The target was the self-protective colicin-like immunity protein.

Target sequence: MSTITNGKLEDYAFLSNLYIDESYPKPLVCRAKAILDRLCLQLETNPPADLQEFYKRTHAATLEFNDLEEDFEEQGCEIDSTARENILSDLLTIAKAYGYPNADPEELISPREW

Starting nanobody, numbered sequentially along the chain: QVQLVETGGGLVQPGGSLRLSCTASGFTISLFTMNWVRQAPGKGLEWLSGIIGGGGFTYYADSVKGRFTISRDNAKNTLYLQMNSLQPDDTAVYFCAKGGFGLRSLGRSPKDKLYWGQGTQVTVSS

Modelled complex:
């Protein structure tokens, strides 16, 4: 099992606000966390050459969140503004940790449908 | 139930400074992206700065970068805008806003509700 090795993410808990909020089903939050974990592992395994390549990686993760939102809706919830804030904050943390502290927050999630 | 109240505006000479405050009630400010926007006489809204919920990342429009600083005091549930080196073209009504990630993001999702206050007037008189 591969784990994130970046020390700047040591003890960082992805989607912590969703995790503690009972209006979000835990299995769906775990799937959402897995999207971010896979993003980090991909960045470590195949570092992007520049910011545009970095954005391609966050866009791919965003498309996974688009797909996951359908499952949230089936459970009677949604990726709402609270969830969006947590996802964006975590993506900005990832960006800083992997060398992109000036990533544009709107670009990180631009293909979102949520 | 959500309320945002801006204060701290006034008349200032070119080169001067002001600190605007925005006191929030009805929600916890640190959980949401908060913004400062302004509207100059006869102009549309101009987004100035945002602070992201959770992590506290800040970002700025080019027109104010280096002169304005956004911050918040979570214990007081209050957002601030420190404005330095003010010029006459900074004259505007300044609003704080809950929601969005800059003007490009405002109203992008039908699930986003945008809230803002009554505004506070800043006048920079040459």

Every structure and binding outcome here came from prediction, and none was measured.

## Variant 1

With Tyr59Gly/Arg104Glu/Ser105Asp, the binder was predicted to grip the target worse than the starting design, which remained the current lead. In that design, binder Tyr59 rested on target Pro105, while binder Arg104 formed salt bridges with target Asp104 and Glu106, and binder Ser105 hydrogen-bonded to that same glutamate. The variant could not be placed reliably. Two new acids facing an acidic loop were probably repelled, though the missing ring may also have mattered.

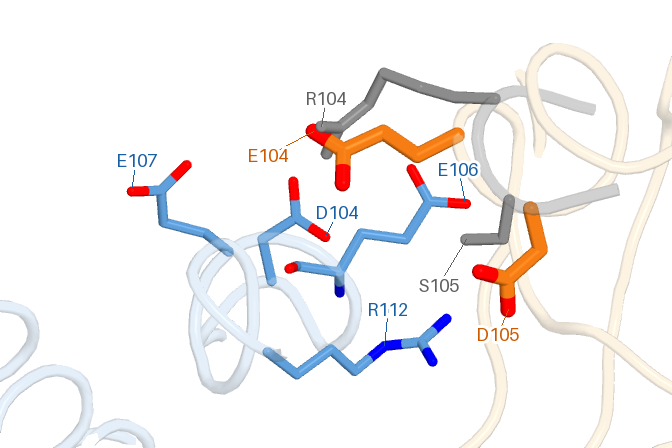
Arg104Glu/Ser105Asp laid onto the earlier pose near target Asp104 and Glu106, with old side chains gray, new ones orange and target residues blue. These views use one predicted model apiece and draw its polar contacts as dashes; the text follows the consensus of the predictions, so the two can differ.

## Variant 2

Set against the current lead, Tyr59Trp/Asp112Thr showed inferior predicted binding. It enlarged the ring on target Pro105 and removed the charge that paired binder Asp112 with target Arg84. No dependable complex emerged, and either mutation could have been responsible.

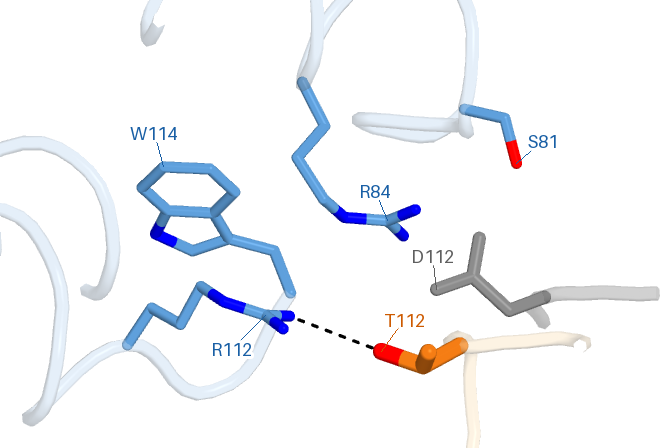
Asp112Thr near target Arg84 and Arg112.

## Variant 3

Arg104Tyr/Arg108Asn was expected to lower affinity. Binder Arg104 had paired with two target acids, and binder Arg108 had hydrogen-bonded to the backbone of target Ser110. The new contacts were uncertain, but neutral side chains plausibly suited this acidic surface less well.

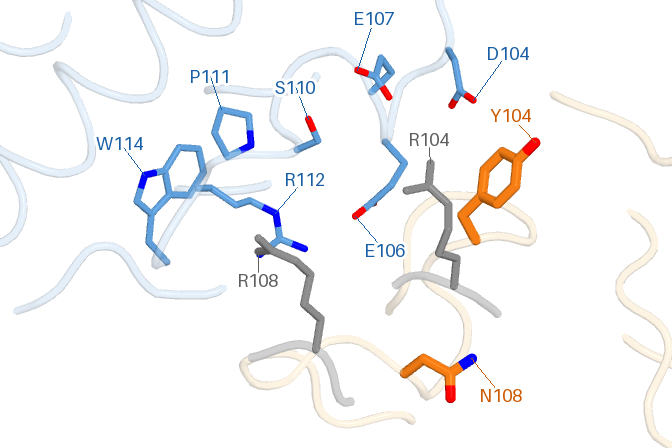
Arg104Tyr/Arg108Asn near target Asp104, Glu106 and Ser110.

## Variant 4

With Gly54Ala/Tyr59Arg/Ser105Ile, the modelled grip weakened. Binder Gly54 had only grazed target Ser89. The other two mutations removed the ring on target Pro105 and the hydroxyl bonded to target Glu106. Those looked like the costlier losses, but the binding geometry was unresolved and no mutation was isolated.

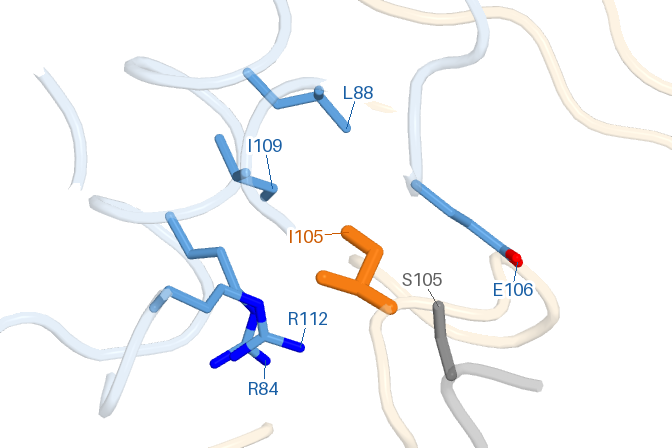
Ser105Ile near target Glu106 and Ile109.

## Variant 5

Thr33Lys fell behind the current lead in computed binding. In CDR1, binder Thr33 had held target Glu85 through both backbone and side-chain hydrogen bonds. You might expect lysine to suit a glutamate, yet no convincing arrangement appeared. This spot probably needed a short, well-placed hydroxyl more than an opposite charge.

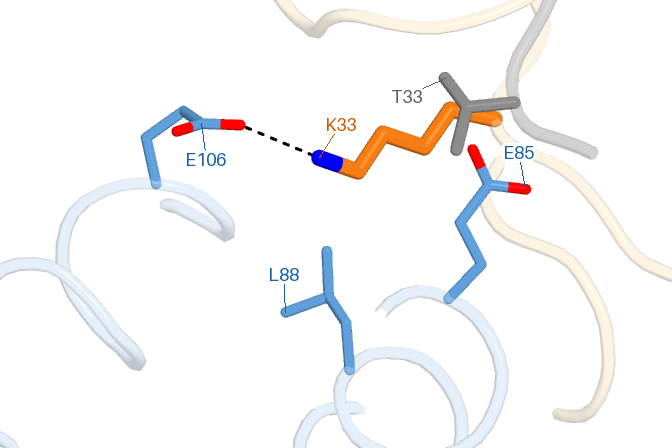
Thr33Lys near target Glu85 and Leu88.

## Variant 6

Phe101Lys was expected to reduce affinity. In CDR3, binder Phe101 had lain against target Leu88 and Glu106. The variant's placement was uncertain, but burying a charge beside leucine would be a poor substitute for hydrophobic packing.

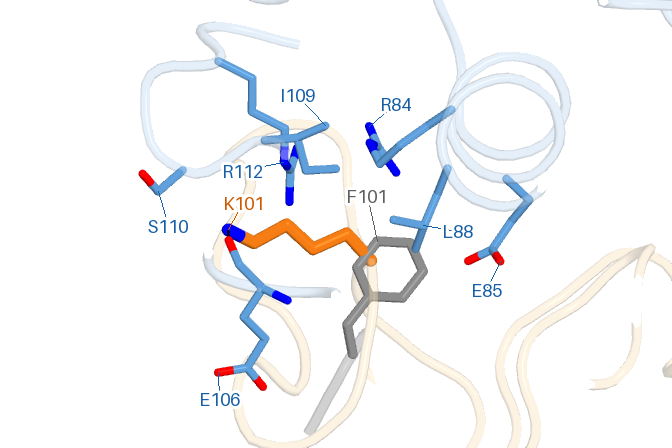
Phe101Lys near target Arg84, Leu88 and Glu106.

## Variant 7

With Tyr59Lys/Phe101Trp, the binder was predicted to hold less well. Lysine replaced the ring on target Pro105, and tryptophan may have crowded the space by target Leu88. Without a trustworthy structure or separate tests, both explanations stayed open.

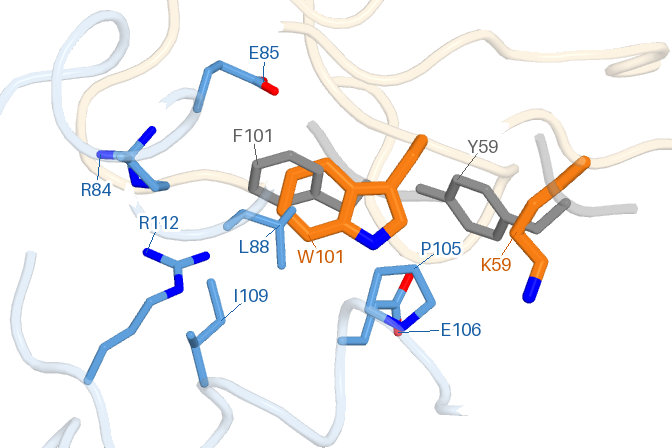
Tyr59Lys/Phe101Trp near target Leu88, Pro105 and Glu106.

## Variant 8

Compared with the current lead, Phe32Leu/Ser105Phe/Asp112Asn had poorer predicted binding. Binder Phe32 had brushed target Ser81, Thr82 and Glu85. The variant found no clear placement, perhaps because it lacked both the hydroxyl for target Glu106 and the charge for target Arg84.

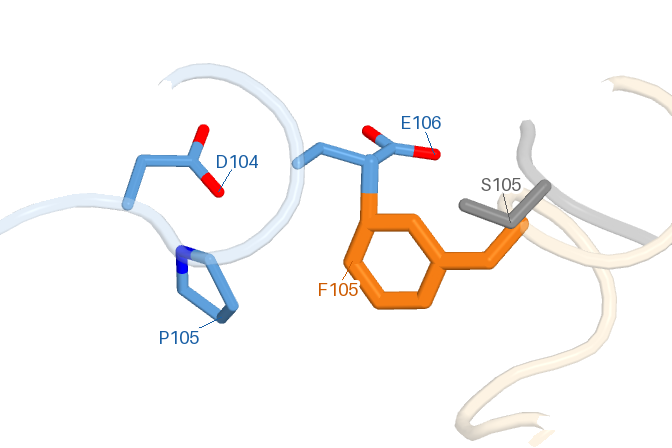
Ser105Phe near target Asp104, Pro105 and Glu106.

## Variant 9

Gly54Gln was expected to leave affinity about the same. Where glycine in CDR2 had scarcely reached target Ser89, glutamine packed against it, made a backbone hydrogen bond to it, and also bonded to target Ser16, Asn17 and Asn86. Meanwhile, binder Ile52 lost its packing with target Leu88, which may have offset those gains. The mutation was not kept.

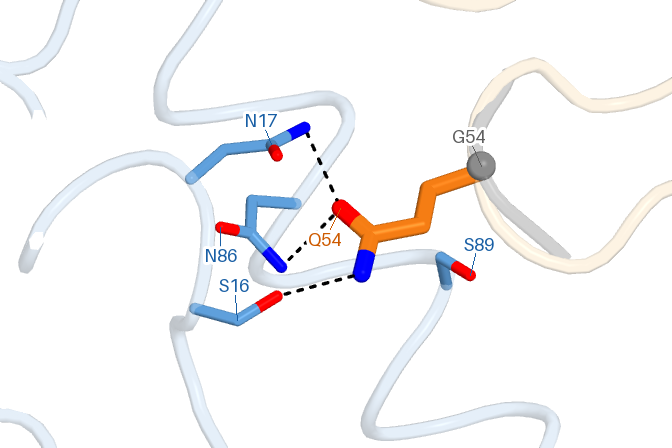
Gly54Gln near target Ser16, Asn17, Asn86 and Ser89.

## Variant 10

With Arg108Gln, the modelled grip hardly changed, and the current lead stood. The hydrogen bond to the backbone of target Ser110 disappeared, and glutamine found no lasting partner. Binder Arg104 also lost its salt bridge to target Glu106, so both contacts seemed dispensable.

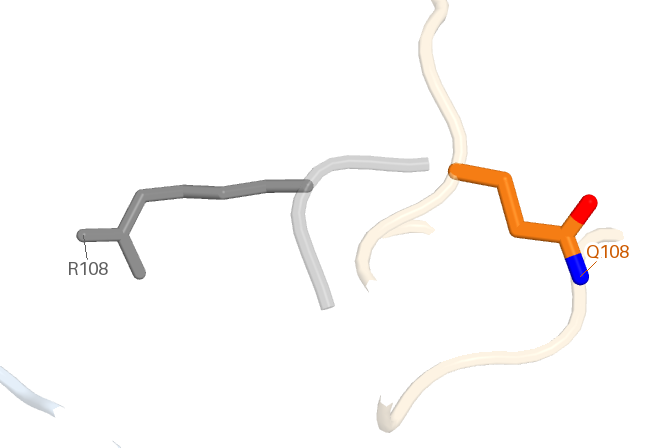
Arg108Gln, with the old binder laid onto the new pose and no target residue close enough to draw.

## Variant 11

Phe57Ala/Tyr59Pro was inferior to the current lead in computed binding. These two CDR2 rings had covered target Leu92 and Pro105, respectively. No reliable complex was obtained. Stripping away that nonpolar surface probably hurt, and proline may also have distorted the backbone.

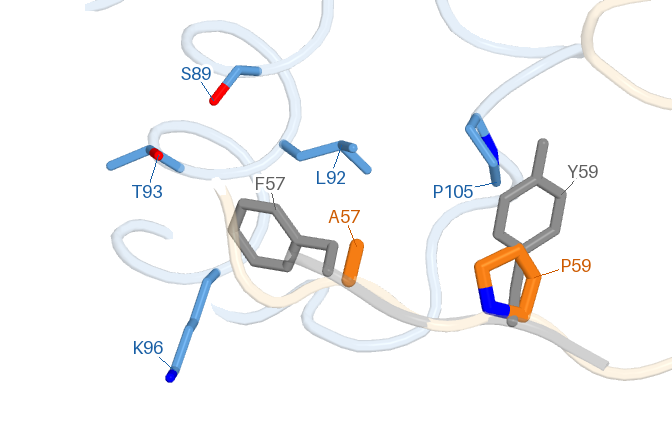
Phe57Ala/Tyr59Pro laid onto the earlier pose near target Leu92 and Pro105.

## Variant 12

Asp112Leu was expected to weaken binding. Leucine could not replace the salt bridge to target Arg84, and the binder's position became uncertain. This single mutation suggested that the basic patch preferred an acidic partner.

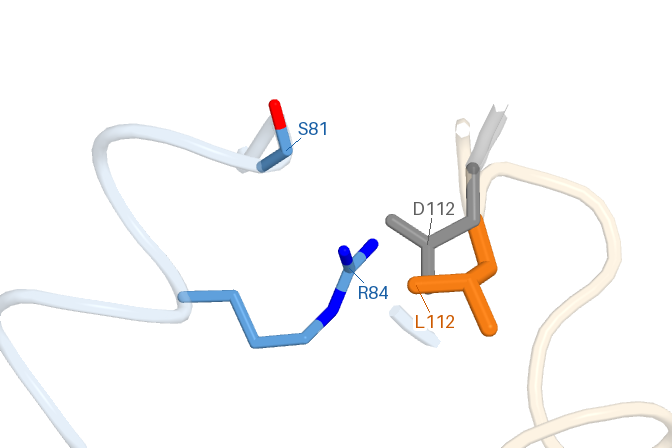
Asp112Leu near target Ser81 and Arg84.

## Variant 13

With Gly102Arg, the predicted hold on the target loosened. Binder Gly102 had made only glancing contact with target Glu106. Despite the complementary charge, arginine gave no credible fit, perhaps because it was too bulky for this part of CDR3.

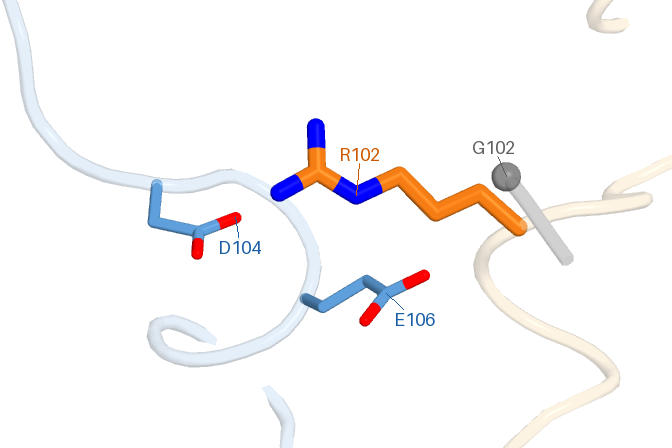
Gly102Arg near target Asp104 and Glu106.

## Variant 14

Ile52Leu/Phe57Trp ranked below the current lead in predicted binding. Binder Ile52 had nestled against target Leu88 and Leu92, with binder Phe57 also on the latter. Both replacements were hydrophobic, yet the complex was poorly defined, suggesting that shape mattered along this helix.

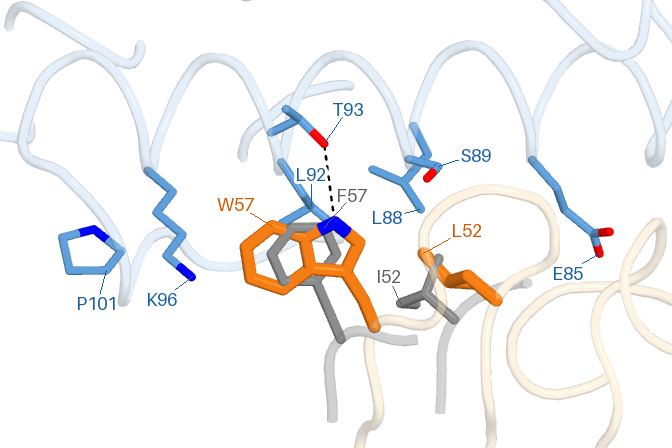
Ile52Leu/Phe57Trp near target Leu88, Leu92 and Lys96.

## Variant 15

Ser109His was expected to raise affinity greatly, and this variant became the current lead. Serine in CDR3 had only skimmed target Arg112 and Trp114. Histidine lay against that arginine and hydrogen-bonded to its backbone, while binder Phe101 gained packing with target Ile109. A polar ring apparently anchored this loop well enough to outweigh the loss of the salt bridge between binder Asp112 and target Arg84.

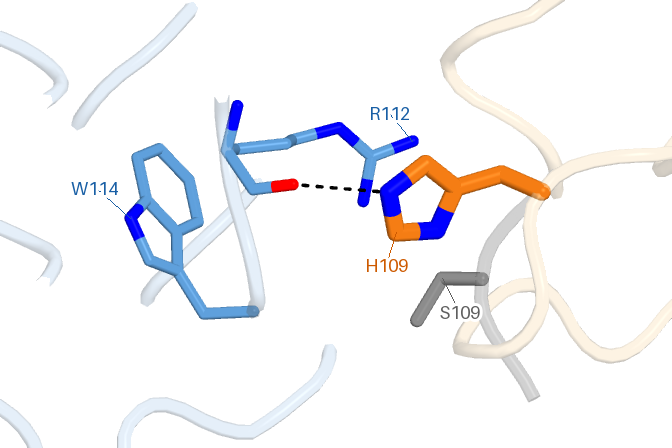
Ser109His near target Arg112 and Trp114, with the old binder laid onto the new pose.

## Variant 16

With Leu31Ile/Gly55Glu/Gly102Ser added, the binder was predicted to grip better, and all three were carried forward. Binder residue 31 kept light contact with target Asn17 and Glu85 and now also grazed Thr82. Binder residue 55 traded a backbone hydrogen bond to target Ser89 for faint contact with Tyr12 and Thr93, and binder residue 102 still just reached target Glu106. These slight contacts did not explain the gain, though new packing of binder Phe32 against target Thr82 may have helped.

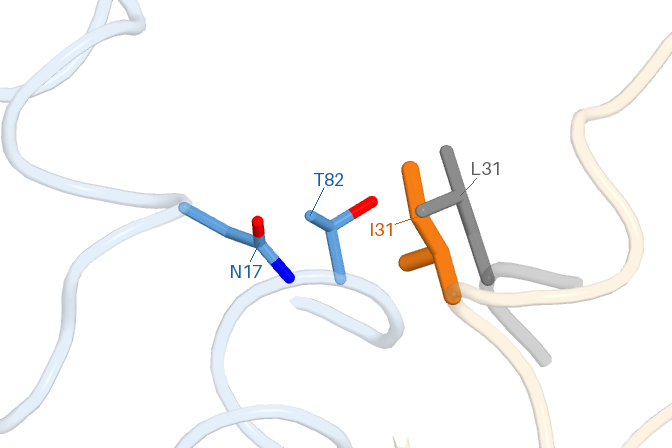
Leu31Ile near target Asn17 and Thr82.

## Variant 17

Set against the current lead, Phe32Leu/Thr33Asn was far inferior in predicted binding. Binder Phe32 had spanned target Ser81, Thr82 and Glu85, whereas leucine covered only Glu85. Asparagine kept the backbone hydrogen bond to that glutamate but lost the side-chain one. Together, they probably loosened CDR1 from the helix.

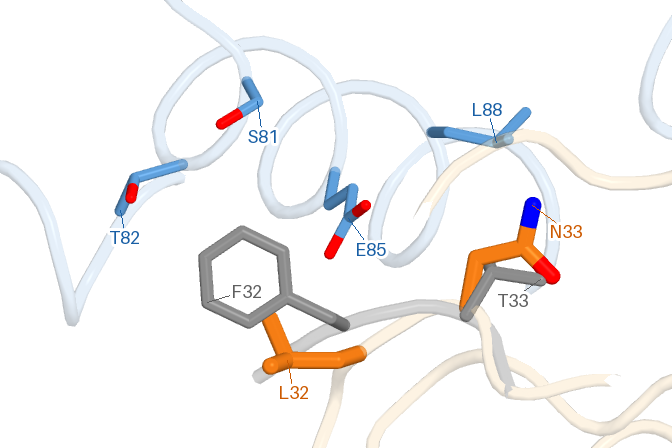
Phe32Leu/Thr33Asn near target Ser81, Thr82 and Glu85.

## Variant 18

Gly54Ser/His109Glu was expected to lower affinity. Serine added a backbone hydrogen bond to target Ser89, and glutamate replaced histidine's packing and backbone bond at target Arg112 with a salt bridge. Binder Asp112 switched from target Arg112 to Arg84, binder Lys111 paired with target Glu69, and binder Phe101 lost its packing with target Arg84. The new charge pairs apparently could not make up for the lost fit, though neither mutation was tested alone.

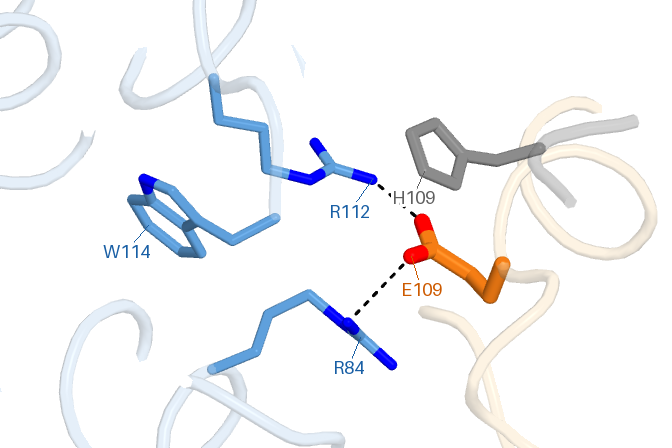
His109Glu near target Arg84, Arg112 and Trp114, with the old binder laid onto the new pose.

## Variant 19

With Phe101Ile/Leu114Ile, the modelled grip improved, and both mutations were kept. Binder Ile101 retained packing with target Arg84 and Leu88 while exchanging target Ile109 and Arg112 for Pro105 and Glu106. Binder Asp112 regained its salt bridge to target Arg84. The smaller, branched side chain may have fitted better. Binder residue 114 had no persistent target contact before or after, but could have contributed indirectly.

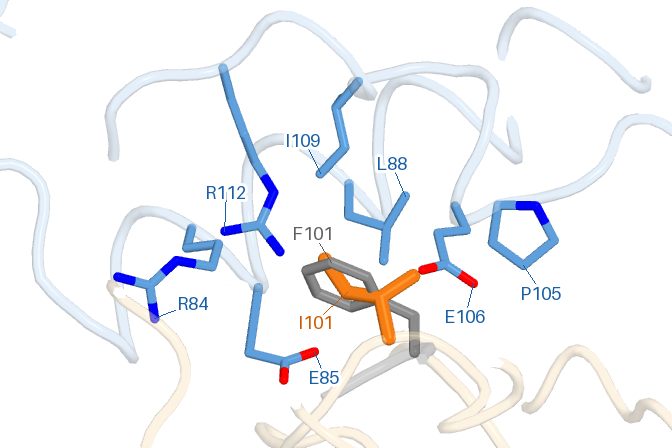
Phe101Ile near target Arg84, Leu88, Pro105 and Glu106.

## What the predictions favored

Variant 19 was the best overall, with a confidently modelled interface and far better predicted binding than the start. It carried Leu31Ile/Gly55Glu/Phe101Ile/Gly102Ser/Ser109His/Leu114Ile.

Final sequence: QVQLVETGGGLVQPGGSLRLSCTASGFTISIFTMNWVRQAPGKGLEWLSGIIGGEGFTYYADSVKGRFTISRDNAKNTLYLQMNSLQPDDTAVYFCAKGGISLRSLGRHPKDKIYWGQGTQVTVSS

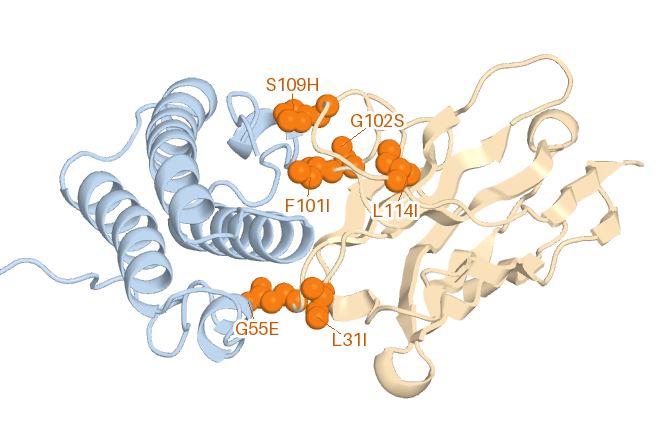
The whole final complex, with the target pale blue, the binder pale orange and side chains that differ from the start as orange spheres.

So what did this target want? Along its helix, the predictions favored an aromatic ring at binder position 32 and threonine's hydroxyl at 33, both meeting target Glu85. They favored well-fitted hydrophobic side chains, binder Ile52, Phe57, Tyr59 and Ile101, over target Leu88, Leu92 and Pro105.

In the rest of CDR3, they favored a positive charge at 104 for target Asp104, a small hydroxyl at 105 for target Glu106, and an acid at 112 for target Arg84 and Arg112. The clearest single gain came from binder His109 against target Arg112, while binder positions 54 and 108 each tolerated glutamine.

The predictions argued against lysine at binder position 33 or 101, arginine at 102 and leucine at 112. Less directly, combined mutations argued against reshaping the CDR2 hydrophobic side chains or placing acids at 104, 105 or 109. Overall, they seemed to favor a close fit over simply adding hydrogen bonds or opposite charges.